# Nanobody Variants Against a Monooxygenase from Iodobacter ciconiae

## The chemical problem

The target is an antibiotic biosynthesis monooxygenase from Iodobacter ciconiae. The surface considered here mixes two characters. Met22, Ile24, Ile82, Val108 and Ile110 offer hydrophobic side chains, while Lys77, Asp78 and Glu80 bring charge, and serines and glutamines lie among them. A binder has to cover the oily part without leaving the charged part unanswered.

All structures and binding outcomes here are computed, from scores given to modelled interfaces; nothing was measured.

Target sequence: MVGPVSPPPSNSNKHRPHTMSMYIFATLESLPHTVEEVRAVLRNMAVSSRQEPGCLHYQLLQSAEQPTLLHVFEEYKDAESISAHQASPHYQNYRQIISDKLARQPSVTIMTSLLTDRSGH

The binder is a nanobody, numbered sequentially along the chain shown. Its starting form has no confidently modelled placement on the target, so its contacts are unknown. It is the first incumbent, and each variant is compared with the incumbent of its moment.

Starting binder sequence: QVQLQESGGGLVQAGGSLRLSCAASGRTFGILAMAWFRQTPGKEREFVAAIGWSTGSTLYADSVKGRLTISRGNAKNTVSLQMNVLKPDDTAVYYCAALVSRDGQLTNYWGQGTQVTVSS

Co-folded model of the target and the binder:
Amino acid sequence: MVGPVSPPPSNSNKHRPHTMSMYIFATLESLPHTVEEVRAVLRNMAVSSRQEPGCLHYQLLQSAEQPTLLHVFEEYKDAESISAHQASPHYQNYRQIISDKLARQPSVTIMTSLLTDRSGH
Amino acid sequence: QVQLQESGGGLVQAGGSLRLSCAASGRTFGILAMAWFRQTPGKEREFVAAIGWSTGSTLYADSVKGRLTISRGNAKNTVSLQMNVLKPDDTAVYYCAALVSRDGQLTNYWGQGTQVTVSS
């Protein structure tokens, strides 16, 4: 991993670590007969997740070639925001509902940004 | 493969303080964050606070800002929740959680919980 970009703070004895956004790319494969149900569950997850203060981006995608293959692209401001997300009531409910509707365990990749977002206005 | 043990709960009068602690053991590599949640009977589990493991950055629920403080504990792989100016509404079972990334998977591990009771 290319290390996080941390400009030096003005105080020589203390550095508050800055984190770059953390990104998640998840892939889910539904069973042939559960595609619509999985899409509906994931749509509800997107609505709730986008309300989280630490969730900066949440996109739900479907493979154009394989309709049972669904992807989620997520951006969180830091790791503790991911912790809050995965422990949220909406995430816990999603895990319960989806558990018997997938062909295999979801694939999850966690990544950091190589480019730093501009701060503020 | 991560075991979490909470301690420090108990009975305290309103306005008082408690310090909760949580120790992670077992296969503890890959911890990204540790967090505290709480649950009252008949309600869903509520986020309280989290701390990023590598950065020390913190995140708090609005309901607890200014009264509760999450920090790394003195012992390896521990987190603490300092609870000040406690109110009866803070009565709950407090759960420790650890967010772990391993082999491309994110997993939350949960402790058994510790009861905090705040009396009038």

## A33L

Ala33 sits in CDR1, and the swap gives it a larger hydrophobic side chain. Its contacts in the incumbent are unresolved. Tagged A33L, the binder is now predicted to bind the target less readily, so the incumbent stays. Leu33 has no reliable placement either; the extra bulk may crowd this position.

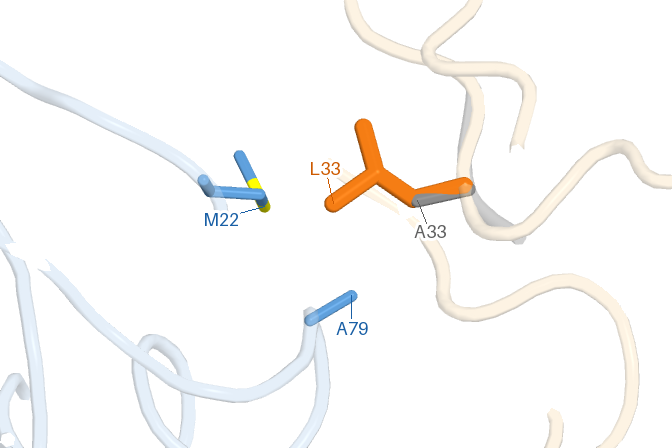
A33L beside target residues Met22 and Ala79, with the old side chain gray, the new one orange, target residues blue, and the old binder laid onto the new pose. Only one of the repeated predictions is pictured each time, with dashes for its possible hydrogen bonds; the description keeps to bonds found in a majority of the models.

## S57R/L99M

Ser57 in CDR2 becomes a long cation, and Leu99 in CDR3 becomes the more flexible methionine. Neither original residue has a dependable contact. S57R/L99M against the incumbent, predicted binding: advantage to the incumbent, which is kept. The new residues are equally unplaced, so the contacts explain nothing, and the two swaps cannot be separated.

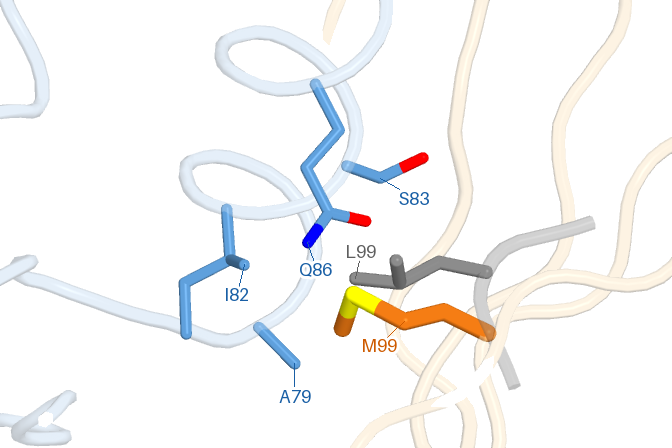
L99M shown with target residues Ala79, Ile82, Ser83 and Gln86.

## L32F/L106F

Two leucines, Leu32 in CDR1 and Leu106 in CDR3, become phenylalanines; what they touched is unresolved. The L32F/L106F variant is thought to leave this binder less able to bind the target, and neither swap is carried forward. No settled contacts emerge. Hydrophobic character is preserved, so the shape and size of the rings are the likelier difficulty.

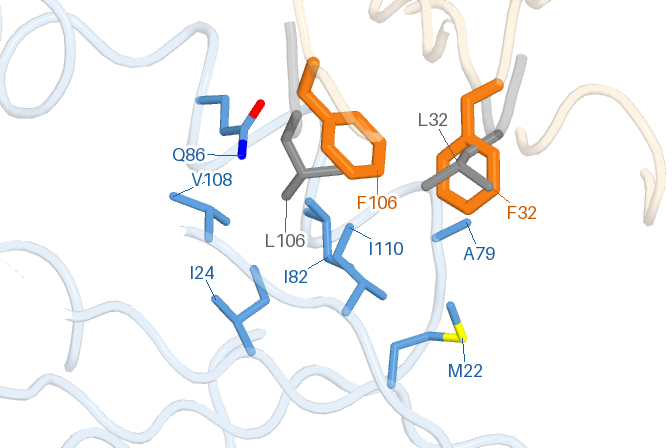
L32F and L106F shown with target residues including Met22, Ile82, Val108 and Ile110.

## L32Y

Here Leu32 alone changes, to tyrosine, which adds a ring and a hydroxyl. The leucine's own contacts remain unknown. Tagged L32Y, the binder is again expected to bind less readily, and the incumbent stands. Tyr32 gains no confident placement. As a single swap, this points at position 32 itself, where an aromatic ring may be too bulky.

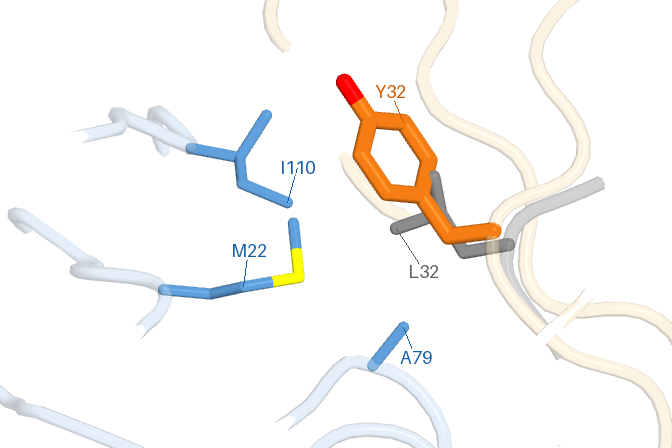
L32Y shown with target residues Met22, Ala79 and Ile110.

## G52F/L99G/L106T

Gly52 in CDR2 gains a large ring, while Leu99 and Leu106 in CDR3 shrink to glycine and threonine. None of the three has a known contact beforehand. Predicted binding against the incumbent: advantage to the incumbent, which is retained. The replacements are unplaced too. Losing hydrophobic surface from CDR3 is one plausible cause, but the swaps came together.

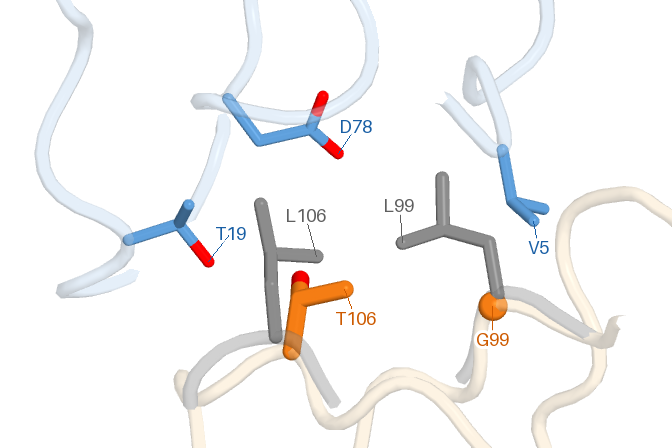
L106T and L99G near target residues Val5, Thr19 and Asp78, with the old binder laid onto the new pose.

## T58A/L99R

Thr58 in CDR2 loses its hydroxyl, and Leu99 in CDR3 trades an oily side chain for a charged one. Neither starts with a resolved contact. The T58A/L99R variant is thought to leave this binder less able to bind the target, and it is set aside. No new contacts can be trusted; a charge replacing hydrophobic surface at 99 may contribute.

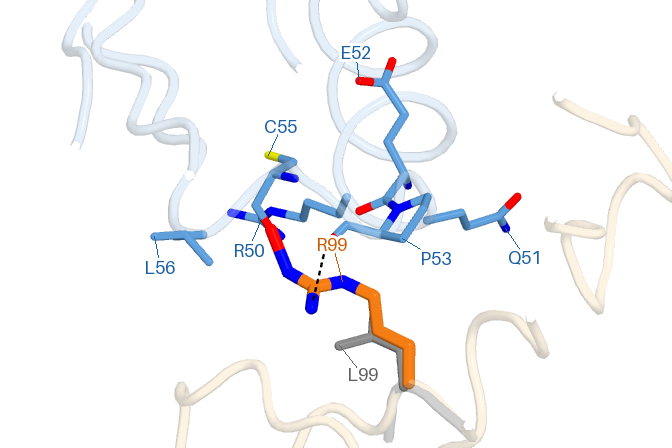
L99R near target residues Arg50, Gln51, Glu52, Pro53, Cys55 and Leu56, with the old binder laid onto the new pose.

## L32Y/T55N/Q105R

Tyrosine returns at 32, joined by a slightly larger amide at 55 in CDR2 and a positive charge at 105 in CDR3. The residues replaced have no settled contacts. With these swaps, the binder is predicted to bind less readily, and the incumbent remains. The model places none of the new side chains confidently. The ring at 32 is again a candidate cause, though not an isolated one here.

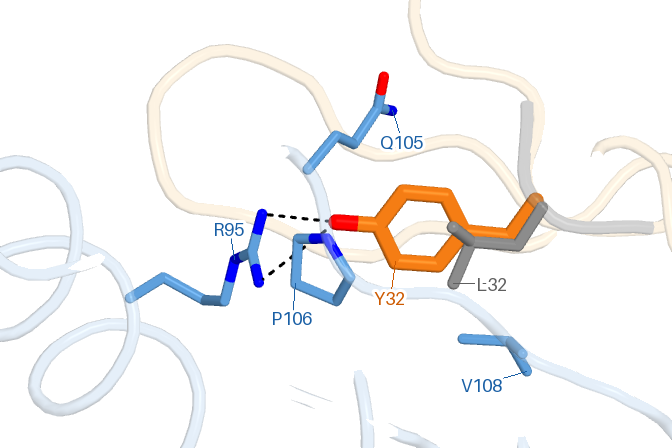
L32Y near target residues Arg95, Gln105, Pro106 and Val108, with the old binder laid onto the new pose.

## S57Y/T58F

Two neighboring small polar residues of CDR2, Ser57 and Thr58, both become aromatic. Their original contacts are unresolved. S57Y/T58F against the incumbent, predicted binding: advantage to the incumbent, which is kept. The new rings have no reliable positions. Two bulky side chains in a row may simply be hard to accommodate.

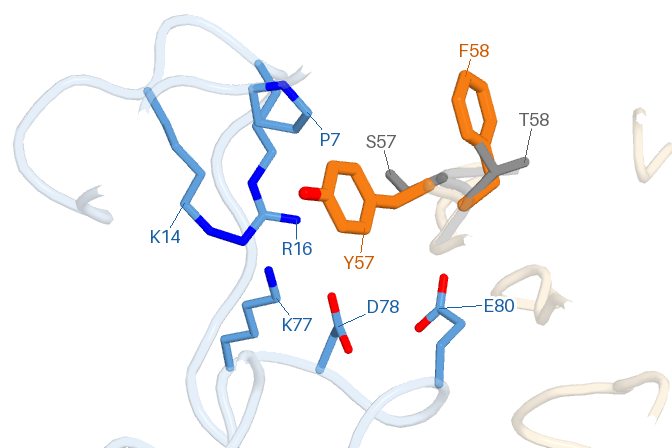
S57Y and T58F near target residues including Lys77, Asp78 and Glu80, with the old binder laid onto the new pose.

## A50L/S57H

Ala50 in CDR2 grows into leucine, and Ser57 takes on an imidazole. Neither old residue has a known partner. The A50L/S57H variant is thought to leave this binder less able to bind the target, and the incumbent is unchanged. Contacts remain undefined afterward; both swaps add size, which may be the shared problem.

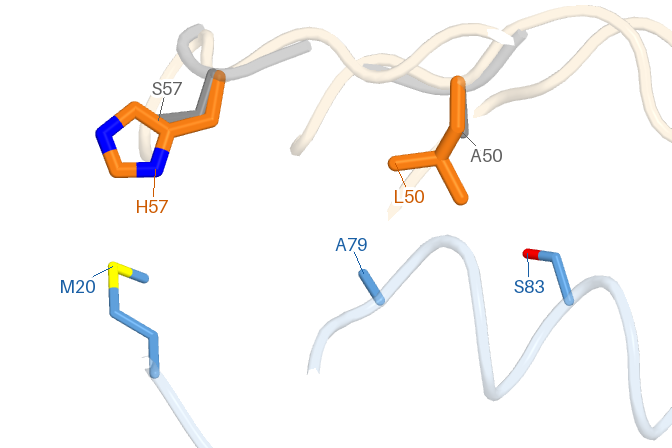
A50L and S57H near target residues Met20, Ala79 and Ser83, with the old binder laid onto the new pose.

## G104W/L106W

Gly104 and Leu106, close together in CDR3, both become tryptophan, the largest side chain available. What they touched is unknown. Tagged with both, the binder is predicted to bind less readily, and neither swap is kept. No confident contacts appear. Two large indoles may overfill this short stretch.

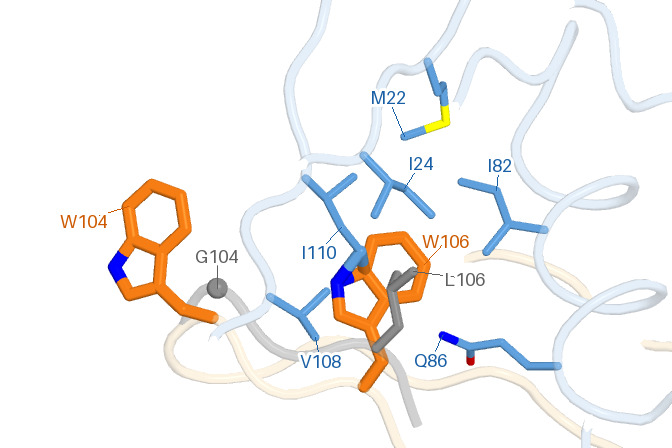
L106W and G104W shown with target residues including Ile82, Gln86, Val108 and Ile110.

## S57D/T58L/L59F

Three consecutive CDR2 residues change: Ser57 gains a negative charge, Thr58 becomes oily, and Leu59 becomes aromatic. None has a resolved contact at the outset. Predicted binding against the incumbent: advantage to the incumbent, which stays. The new contacts are undefined as well. An added acid may be unwelcome near a surface carrying Asp78 and Glu80, but no single swap can be blamed.

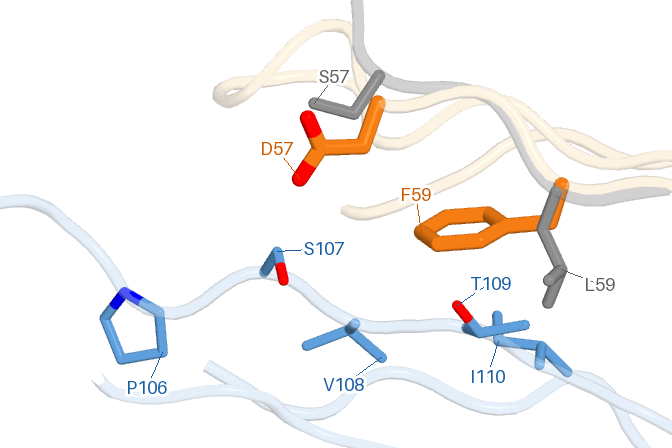
L59F and S57D near target residues Pro106, Ser107, Val108, Thr109 and Ile110, with the old binder laid onto the new pose.

## L59R/G104R

Leu59 in CDR2 and Gly104 in CDR3 both become arginine. Neither has a settled contact in the incumbent. The L59R/G104R variant is thought to leave this binder better able to bind the target; both swaps are carried forward, and it becomes the incumbent. Arg59 now lies against the target's Glu80 and hydrogen-bonds to Ser81. Position 104 pairs with Val108 backbone to backbone, so that bond does not involve the arginine side chain. Opposite charges at 59 and Glu80 offer a likely reason, but the two swaps share the credit.

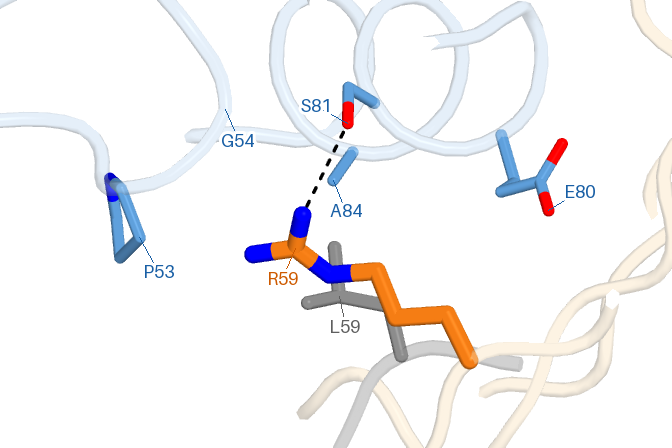
L59R shown with target residues Pro53, Gly54, Glu80, Ser81 and Ala84.

## S57R/T107H

In the new incumbent, Ser57 hydrogen-bonds to the target's Glu80, and Thr107 in CDR3 only grazes Gln86. The swaps bring in a long cation and an imidazole. Tagged S57R/T107H, the binder is predicted to bind far less readily, so the incumbent stays. Neither new residue is confidently placed. Arginine might be expected to suit Glu80, so charge alone does not explain the result.

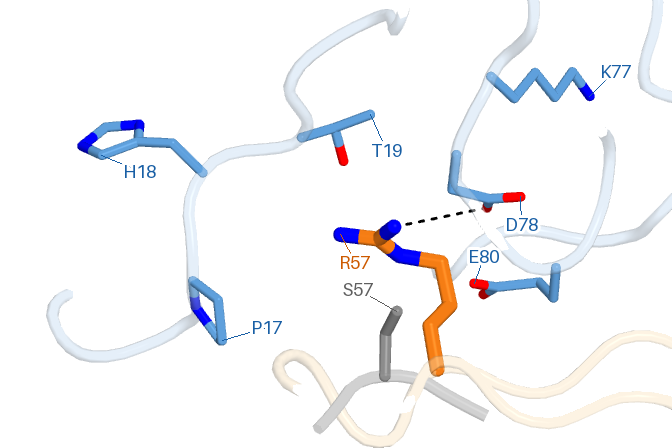
S57R shown with target residues including Thr19, Lys77, Asp78 and Glu80.

## S101Y

Ser101 in CDR3 makes only slight contact with the target's Ile110. The swap supplies an aromatic ring that still carries a hydroxyl. S101Y against the incumbent, predicted binding: advantage to the variant, which becomes the incumbent. Tyr101 lies along Val108, Thr109 and Ile110, and its side chain hydrogen-bonds to the backbone of Val108. Leu32 loses its contact with Ile110 and Leu106 its contact with Val108. The ring's added hydrophobic surface probably outweighs those losses.

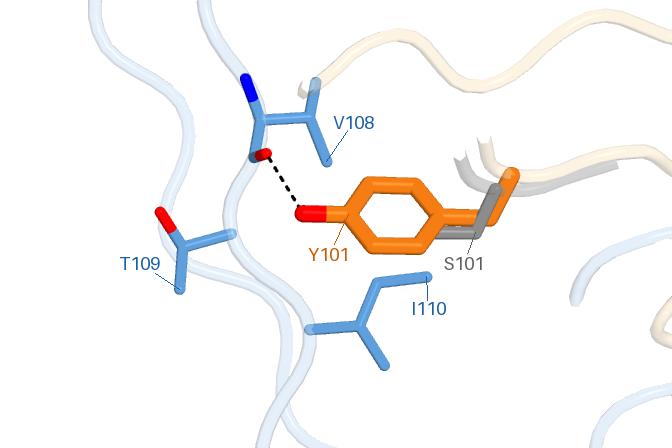
S101Y shown with target residues Val108, Thr109 and Ile110.

## L106Y

Leu106 in CDR3 rests against the target's Ile82, Gln86 and Ile110, and its backbone hydrogen-bonds to Gln86. Tyrosine brings a ring and a hydroxyl. The L106Y variant is thought to leave this binder far less able to bind the target, and the incumbent is kept. Tyr106 has no confident placement. This single swap suggests that the pocket around Leu106 tolerates the larger, more polar side chain poorly.

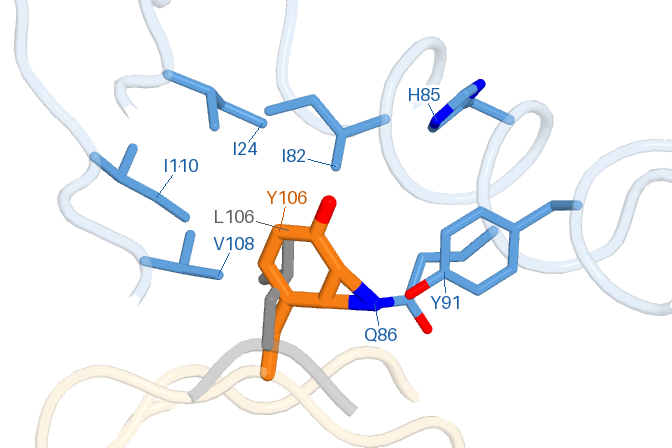
L106Y shown with target residues including Ile24, Ile82, Gln86, Val108 and Ile110.

## L106V/N108K

Leu106 holds the same contacts as before, and nearby Asn108 lies against Gln86. Valine trims the first side chain; lysine lengthens and charges the second. With both swaps, the binder is predicted to bind far less readily, and neither is adopted. Both residues lose their reliable placement. Valine may fill less of the hydrophobic space, but lysine's share is unknown.

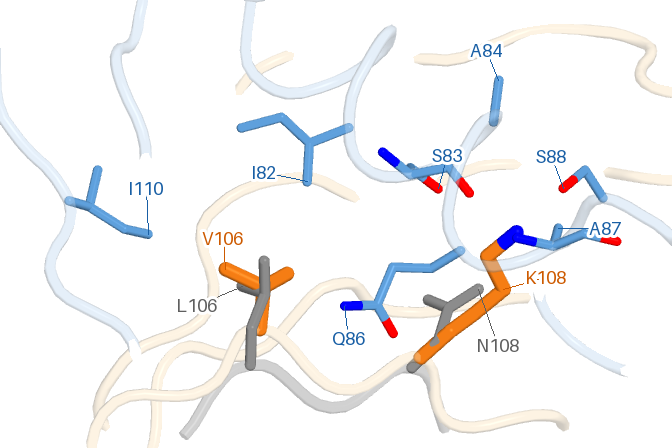
L106V and N108K near target residues including Ile82, Ser83, Gln86 and Ile110, with the variant laid onto the earlier design's pose.

## L32E/A50G/T55S

Leu32 only brushes Met22, Ala79 and Ile110, Ala50 rests against Glu80, and Thr55 has no steady contact. The swaps introduce an acid, remove a methyl group and slightly shorten a polar side chain. L32E/A50G/T55S against the incumbent, predicted binding: large advantage to the variant, which becomes the incumbent with all three swaps. Glu32 now lies against Ile110, while Gly50 hardly meets Glu80. Elsewhere, Ala33 reaches Glu80, and Phe37 and Phe47 reach Ala84, though Leu99 loses Gln86. An acid beside isoleucine is no obvious gain; the contacts do not show which swap matters.

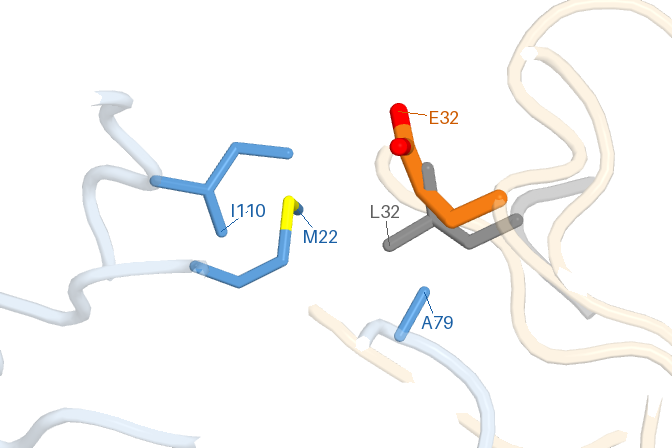
L32E shown with target residues Met22, Ala79 and Ile110.

## Y101E

Tyr101 covers Val108 and Ile110, and its side chain hydrogen-bonds to the backbone of Val108. Glutamate replaces the ring with a smaller, charged group. The Y101E variant is thought to leave this binder less able to bind the target, so the incumbent stays. Glu101 keeps only Ile110, and Leu106 loses its own contact there. Losing aromatic surface and the hydrogen bond is the likely reason.

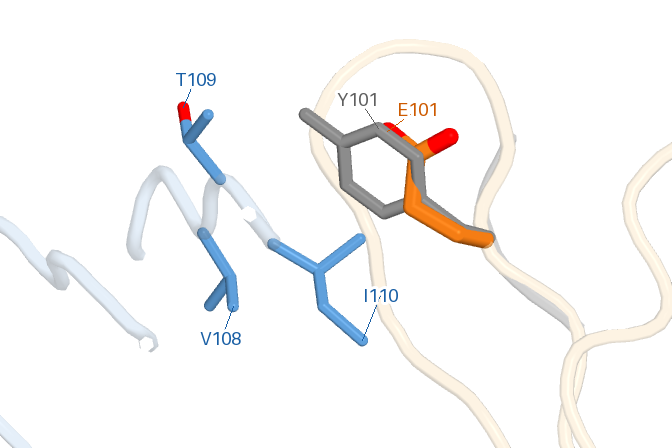
Y101E shown with target residues Val108, Thr109 and Ile110.

## The final design

The overall best is the L32E/A50G/T55S variant, which also carries L59R, G104R and S101Y. Its predicted binding is far better than the starting design's, and its modelled interface is confident.

Final binder sequence: QVQLQESGGGLVQAGGSLRLSCAASGRTFGIEAMAWFRQTPGKEREFVAGIGWSSGSTRYADSVKGRLTISRGNAKNTVSLQMNVLKPDDTAVYYCAALVYRDRQLTNYWGQGTQVTVSS

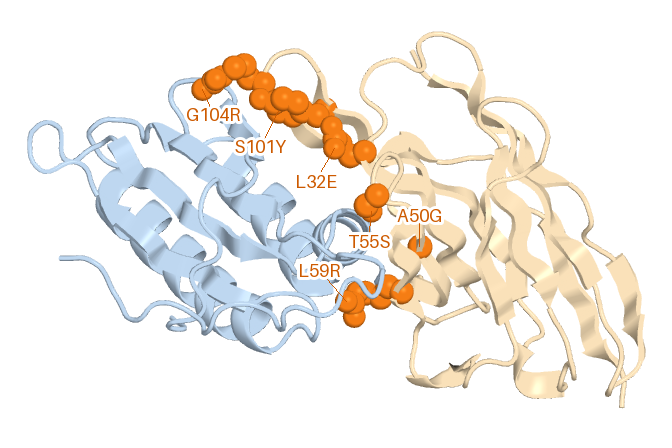
The whole final complex, with the target pale blue, the binder pale orange, and the side chains that differ from the start as orange spheres.

## What this target wants from a binder

The predictions favor hydrophobic side chains over the strand surface. Tyr101 has the clearest support, since it improves on serine and outdoes glutamate in single swaps. Leu106 sits among Ile24, Ile82, Val108 and Ile110; tyrosine alone is predicted to be much worse there, and phenylalanine, tryptophan, threonine and valine all fell short in company. Leucine also looks best kept at 99, though its replacements were never tested alone.

Near the charged edge, a long cation at 59 is favored: Arg59 forms a salt bridge with Asp78 and meets Glu80, despite Lys77 close by. Its benefit was not separated from that of Arg104, whose side chain hydrogen-bonds to Ser107 and Thr109 in the final model. Ser57 should stay small and polar to keep its hydrogen bond to Glu80; every set containing a larger replacement did worse.

Asn108 is worth keeping for its hydrogen bonds to Ser83 and Gln86. Phe37, Phe47 and Trp110 in the framework supply hydrophobic cover for Ala84 and Ala87. At 33, alanine is preferred to leucine. At 32, aromatic rings are best avoided, while glutamate is acceptable for reasons that remain unclear.